# Minibinder mutations against a SocA-like Panacea domain protein

The target is the antitoxin SocA-like Panacea domain-containing protein from Ligilactobacillus salivarius.

Target sequence: MMEKFELQSPMAVANFIIGVAKKEDKPVTNLKLQKVLFFLQGYCLSEYDTPLINGNFSKWRYGPVEEEVYGDFKYYGPAPIENKSIYFNKEKIEFYSEEVNLPNEFKKILQEVISKMLDVETWELVNLTHYHSSWKDYKEQVLAQIVIHYTNEEIAACFNDCRLKLGV

Starting minibinder sequence: VFRPSPIILLLAELFVAAYLSYRKRIGGERLSPRTLNRLLDRFVPEIAEDYGVDSEEDLEAIKEQARRMIEAEDARE

Structure prediction before any mutation:
């Protein structure tokens, strides 16, 4: 039976990954978070022919980056992320975090996938993206700071070529 | 002798109430100092804007008052 799900904000998915990382005591940095987001998008494109994340991935020096999420966690520098992204509702005078809106059975599947990706060393995740043609063929432009986005086809291809090393 | 103006105190109290309410909703654990400082820096100006408070001196006074109130709450635990 094919899972039905709607696109989720990049920040909601990031917060879901941070929640899994915290529950399992698998610290995640901003750099690692970006790679897990990217490969999770690839998983969904490959398994369900449907993106999970309503956002783009840019080709940066250290691989794929979702820029909204990167910006929100930049203040950690290289340190592990300790808390979800927190927003403020000015009208209600209320702090909140964006959460995914997905069926519970599907969240369980994604949690298991994320858990396996979190077990991969950060620099292995970076290397997996660097050696793939979807990044490697654009290296000169990336280093010249030209803005280039991954296509969904590139994201799925990178995931499929790397899935054995991701353990998924 | 320093005492916060009524508006400084009000705005700090609004921030602290929202912060403690959020902390309770997520299970009561303290947020990291790095996260707290980010929330102060990012959202004290937003809270203060509606009250016409925008001087750097006043914004810092609100942040410092809020920190003191949160530290006092943490000391009770």
């Amino acid at each position: 039976m094919m899972e039905k799900f709607e696109l989720q904000s990049p920040m909601a998915v990031a917060n879901f990954i941070i929640g899994v990382a915290k529950k399992e005591d698998k610290p995640v940095t901003n750099l690692k978070l970006q790679k897990v987001l990217f490969f999770l998008q690839g998983y969904c494109l490959s398994e369900y022919d449907t993106p999970l994340i309503n956002g783009n991935f840019s080709k940066w020096r250290y691989g794929p980056v979702e820029e909204e999420v990167y910006g929100d966690f930049k203040y950690y520098g290289p340190a592990p992320i300790e808390n979800k992204s927190i927003y403020f509702n000015k009208e209600k005078i209320e702090f909140y975090s964006e959460e995914v809106n997905l069926p519970n059975e599907f969240k369980k599947i994604l949690q298991e996938v994320i858990s396996k990706m979190l077990d991969v060393e950060t620099w292995e995740l970076v290397n997996l993206t660097h050696y793939h043609s979807s990044w490697k063929d654009y290296k000169e432009q990336v280093l010249a700071q030209i803005v280039i986005h991954y296509t969904n086809e590139e994201i799925a291809a990178c995931f499929n070529d790397c899935r054995l090393k991701l353990g998924v | 002798v320093f005492r916060p103006s009524p508006i400084i105190l009000l705005l700090a109290e609004l921030f602290v109430a929202a912060y403690l309410s959020y902390r309770k909703r997520i299970g009561g654990e303290r947020l990291s100092p790095r996260t707290l400082n980010r929330l102060l820096d990012r959202f004290v100006p937003e809270i203060a804007e509606d009250y016409g408070v925008d001087s750097e001196e006043d914004l810092e006074a609100i942040k410092e008052q809020a920190r003191r109130m949160i530290e006092a709450e943490d000391a009770r635990e």

All structures and effects on binding described here are computed predictions, not laboratory measurements.

Design 1. Y19F and D50I are made in the starting binder, the first parent, where Y19 grazes target F95 and D50 forms a salt bridge with target K90. Predicted binding is about the same, and the parent is kept. F19 packs against F95, while I50 only brushes target K90 and I93. Either the salt bridge matters little or the closer aromatic contact offsets its loss.

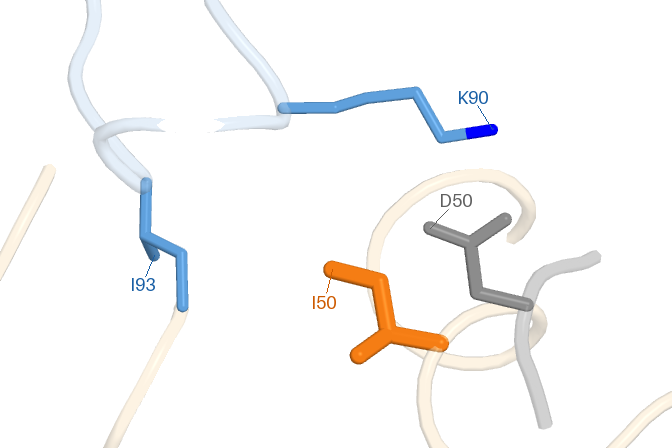
Binder mutation D50I beside target K90 and I93, with the old side chain gray, the new one orange and target residues blue. Throughout, dashed lines are the polar contacts of just the one model drawn; some don't hold up in repeat predictions, and the text doesn't count them.

Design 2. Y22L replaces a tyrosine in the binder's first helix that lies against target I86, F95 and Y96 and hydrogen-bonds to S97. L39Q, in the second helix, replaces a leucine that also touches I86. The pair is predicted to weaken binding greatly and is dropped. The model finds no reliable bound arrangement, so the new contacts are unknown. Losing a ring and adding a polar amide at the same hydrophobic patch could both contribute.

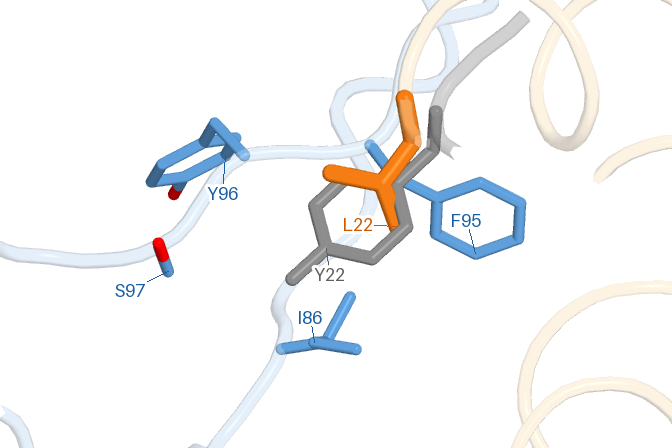
Binder mutation Y22L with target I86, F95, Y96 and S97.

Design 3. L31T changes a binder loop leucine that rests on target N83, and L39F changes the leucine on target I86. By the model, this design is far less likely to bind, and the parent stays. Its placement on the target is too uncertain to interpret. Phenylalanine may be too bulky at position 39, or threonine may support the loop poorly, but neither mutation is tested alone.

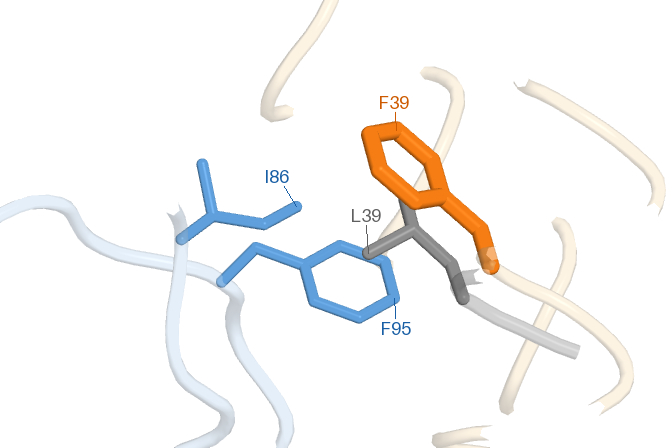
Binder mutation L39F with target I86 and F95.

Design 4. F43Y and E46V both lie in the binder's second helix, where F43 contacts target Y87, F88 and F95, and E46 scarcely reaches F88 and K90. The design is a better predicted binder and becomes the parent. Y43 keeps the aromatic contacts and adds a hydrogen bond to the backbone of target I86, while V46 packs against F88 and K90. Binder S32 loses its hydrogen bond to target E82. The gain plausibly comes from the well-placed hydroxyl, the added nonpolar packing, or both.

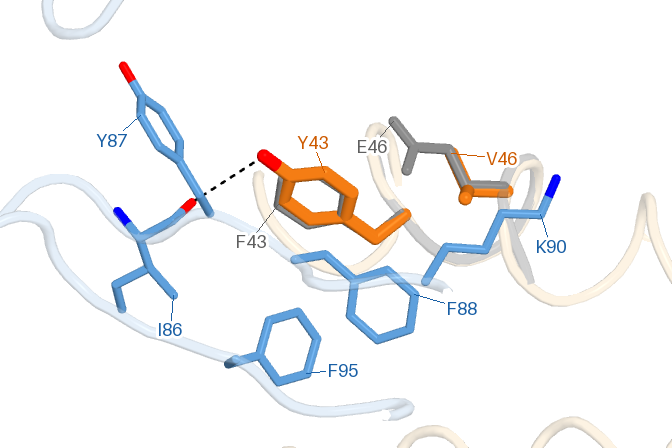
Binder mutations F43Y and E46V with target I86, Y87, F88, K90 and F95.

Design 5. R38H replaces an arginine in the binder's second helix that forms a salt bridge with target D72 and leans on Y75. The mutation is expected to enhance affinity and is carried forward. H38 keeps the Y75 contact but gives up the salt bridge. The contacts alone do not explain the gain, though a compact ring may settle against tyrosine at less cost than a long, flexible arginine.

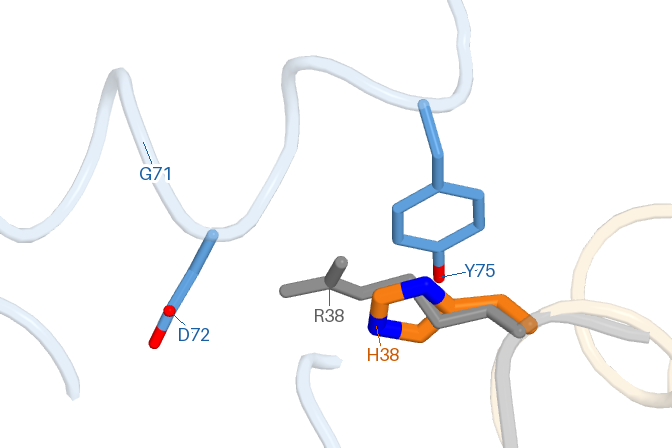
Binder mutation R38H with target G71, D72 and Y75.

Design 6. I26E alters a residue in the binder's first helix that has no stable target contact. S32A alters a loop serine that touches target E82 and hydrogen-bonds to N83 through both side chain and backbone. Together they are predicted to strengthen binding, giving a new parent. E26 forms a salt bridge with target K84, although the like-charged target E99 is close. A32 retains the E82 contact and the backbone bond, and binder R34 regains a hydrogen bond to the backbone of target Y76. The new charge pair is a plausible contributor, and the serine hydroxyl appears dispensable.

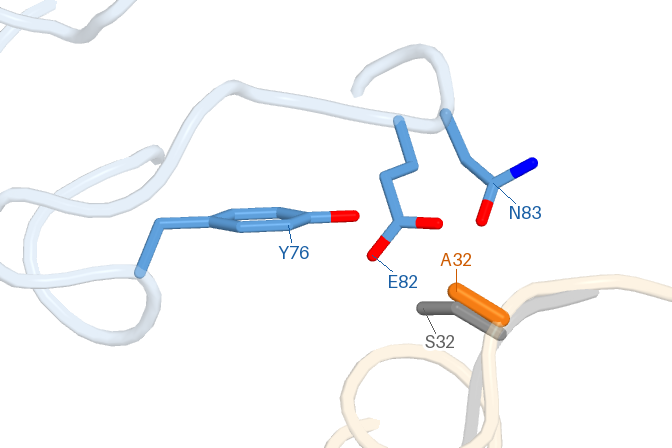
Binder mutation S32A with target Y76, E82 and N83.

Design 7. P6E, in the binder's first helix, and R30P, in the following loop, change residues that make no lasting contact with the target. Predicted affinity is essentially unchanged, so neither is kept. The new residues also stay off the target, which probably explains why the changes in charge and backbone flexibility have little net effect.

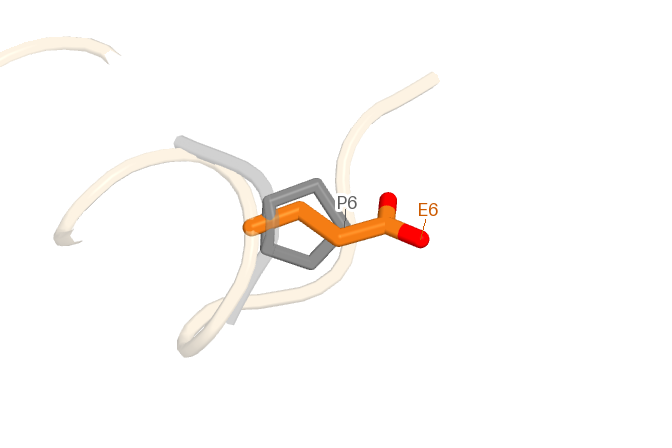
Binder mutation P6E, with no target residue close enough to draw.

Design 8. Y19V replaces a binder tyrosine that, in the current parent, packs against target F95, and D50S replaces the aspartate paired with target K90. The design is about as likely to bind, by the model, and the parent stands. V19 still contacts F95, but S50 hardly reaches K90. Elsewhere, binder E49 loses its own bridge to K90, binder L31 leaves target N83, and binder R25 gains packing against target E94. A smaller nonpolar side chain seems sufficient at position 19, and the K90 bridges look expendable.

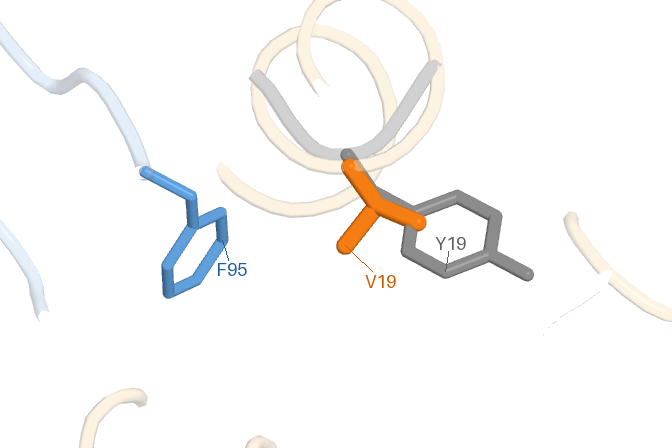
Binder mutation Y19V with target F95.

Design 9. Y22F removes the hydroxyl that links binder Y22 to target S97. T35M, in the second helix, replaces a threonine that hydrogen-bonds to target Y76 and N83 and also packs against N83. The result is a much poorer predicted binder and is discarded. F22 keeps the ring contacts with target I86, F95 and Y96, and M35 touches Y75, N83 and I86, but the hydrogen bonds at both positions are gone. Binder L14 also loses contact with target I93. Nonpolar packing apparently cannot replace these polar links, though the loss cannot be assigned to either mutation alone.

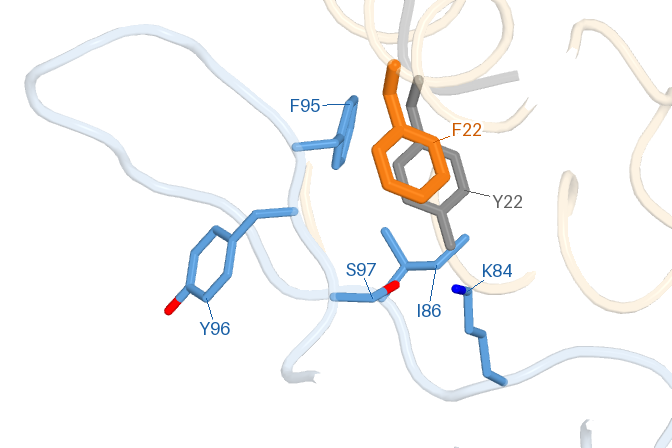
Binder mutation Y22F with target K84, I86, F95, Y96 and S97.

Design 10. F2M lies near the binder's N-terminus and K63R in its third helix, and neither original residue engages the target consistently. The model predicts no real change in binding, and the parent is retained. M2 and R63 make no stable contacts either, and such conservative swaps outside the interface probably matter little.

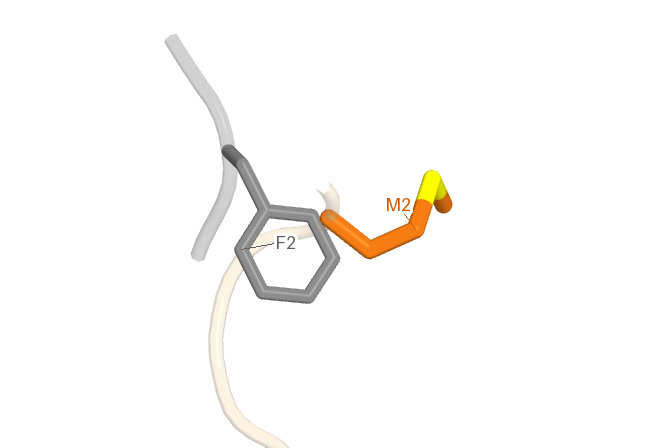
Binder mutation F2M, with the old binder overlaid on the new pose and no target residue near enough to draw.

Design 11. Y19V is now combined with I47L. In the parent, Y19 rests on target F95 and I47, in the second helix, on target F88. Expected affinity stays level, and the mutations are not adopted. V19 holds F95, and L47 reaches target I93 as well as F88, while binder L31 and E49 lose their contacts with target N83 and K90, respectively. Both mutated positions seem to accept another hydrophobic shape without profiting from it.

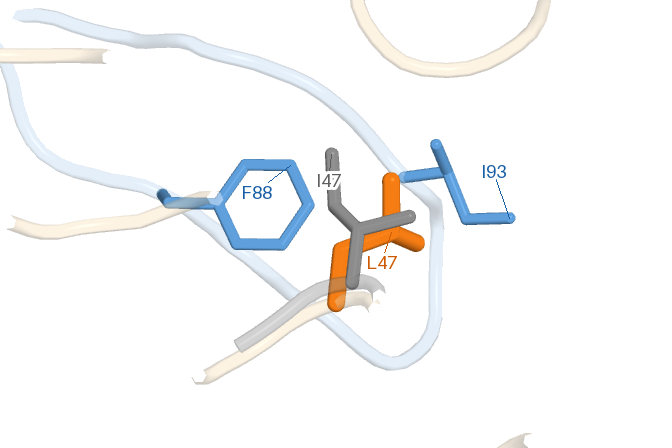
Binder mutation I47L with target F88 and I93.

Design 12. Y22M and Y43R replace two binder tyrosines. Y22 contacts target I86, F95, Y96 and S97, while Y43 lies against target Y87, F88 and F95 and bonds to the I86 backbone. This design is predicted to bind far worse, so the parent remains. M22 keeps only I86 and F95, R43 keeps only F88 and F95, and neither preserves the hydrogen bonds. Binder L39 and I47 pick up target F95 and I93, respectively, and binder E49 loses its bridge to K90. Flexible chains probably cover this aromatic surface less well than rings, and arginine also brings a charge into it.

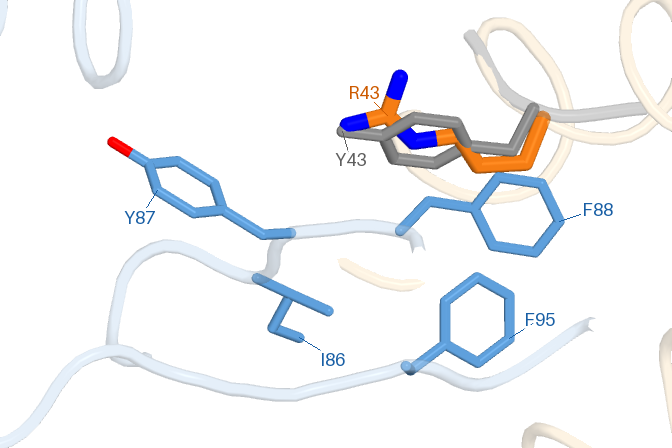
Binder mutation Y43R with target I86, Y87, F88 and F95.

Design 13. E57D and A61E change residues in the binder's third helix that have no persistent target contact. The design is neither a better nor a poorer predicted binder and is set aside. D57 and E61 also lack partners on the target, so the added negative charge probably has little to act on.

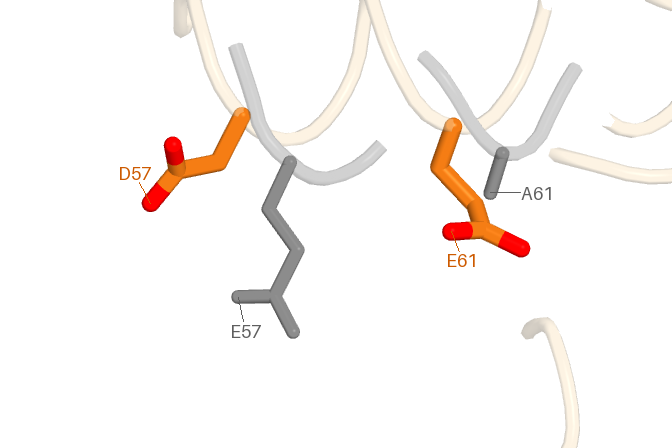
Binder mutations E57D and A61E, with no target residue close enough to show.

Design 14. R25H replaces an arginine in the binder's first helix that forms a salt bridge with target E94 and a hydrogen bond to the F95 backbone. D50L replaces the aspartate paired with target K90. Predicted binding holds about steady, and the parent is unchanged. H25 has no stable contact, L50 only skims K90, binder A18 leaves target I93, and binder E49 loses its K90 bridge. The lost salt bridges may add little because water competes well for such charged groups.

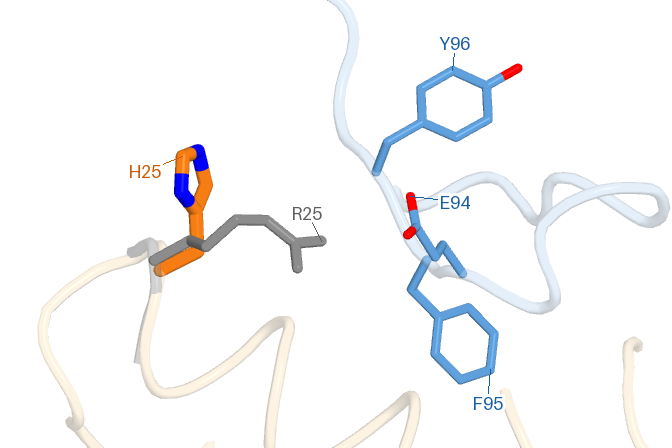
Binder mutation R25H with target E94, F95 and Y96.

Design 15. D50S, at the binder aspartate that pairs with target K90, is combined with K63R, at a lysine outside the interface. The design is predicted to bind about as well as the parent, which is kept. Neither S50 nor R63 holds a target contact. In line with the other variants at position 50, this suggests that its salt bridge is not needed.

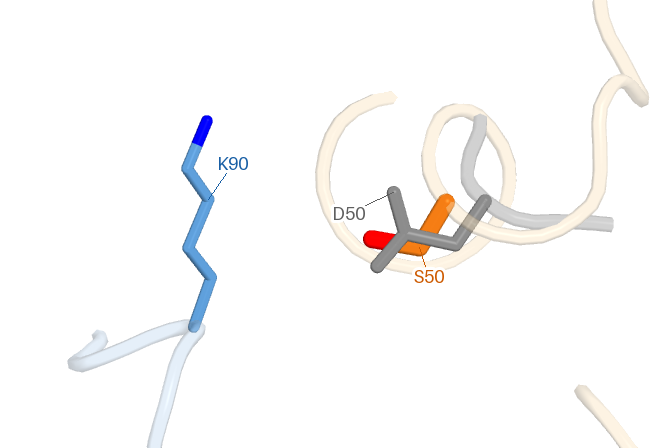
Binder mutation D50S with target K90.

The best design overall is design 6, which carries I26E, S32A, R38H, F43Y and E46V. It is a far better predicted binder than the starting sequence, and its interface is modelled with confidence.

Final sequence: VFRPSPIILLLAELFVAAYLSYRKREGGERLAPRTLNHLLDRYVPVIAEDYGVDSEEDLEAIKEQARRMIEAEDARE

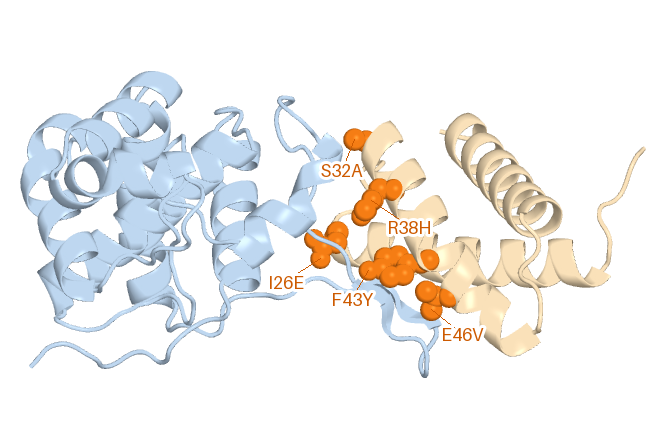
The final complex, with the target pale blue, the binder pale orange and side chains that differ from the start shown as orange spheres.

The predictions favor a binder that covers the target's hydrophobic patch around I86, Y87, F88, F95 and Y96 with rings that can also form hydrogen bonds. Binder Y22 bonds to target S97 and binder Y43 to the I86 backbone, with L39 and V46 adding nonpolar packing. Binder positions 19 and 47 tolerate the other hydrophobic residues tried. Toward target Y75, Y76 and N83, the favored binder has a small hydrogen-bonding threonine at 35 and histidine rather than arginine at 38. Alanine suffices at 32, in combination with a glutamate at 26 that pairs with target K84.

The changes to avoid, each seen only within a double mutation, are replacing binder Y22, putting arginine at 43, making 39 polar or bulkier, and introducing methionine at 35 or threonine at 31. Salt bridges to target D72, K90 and E94 appear optional, and the mutations tried outside the interface bring no predicted gain.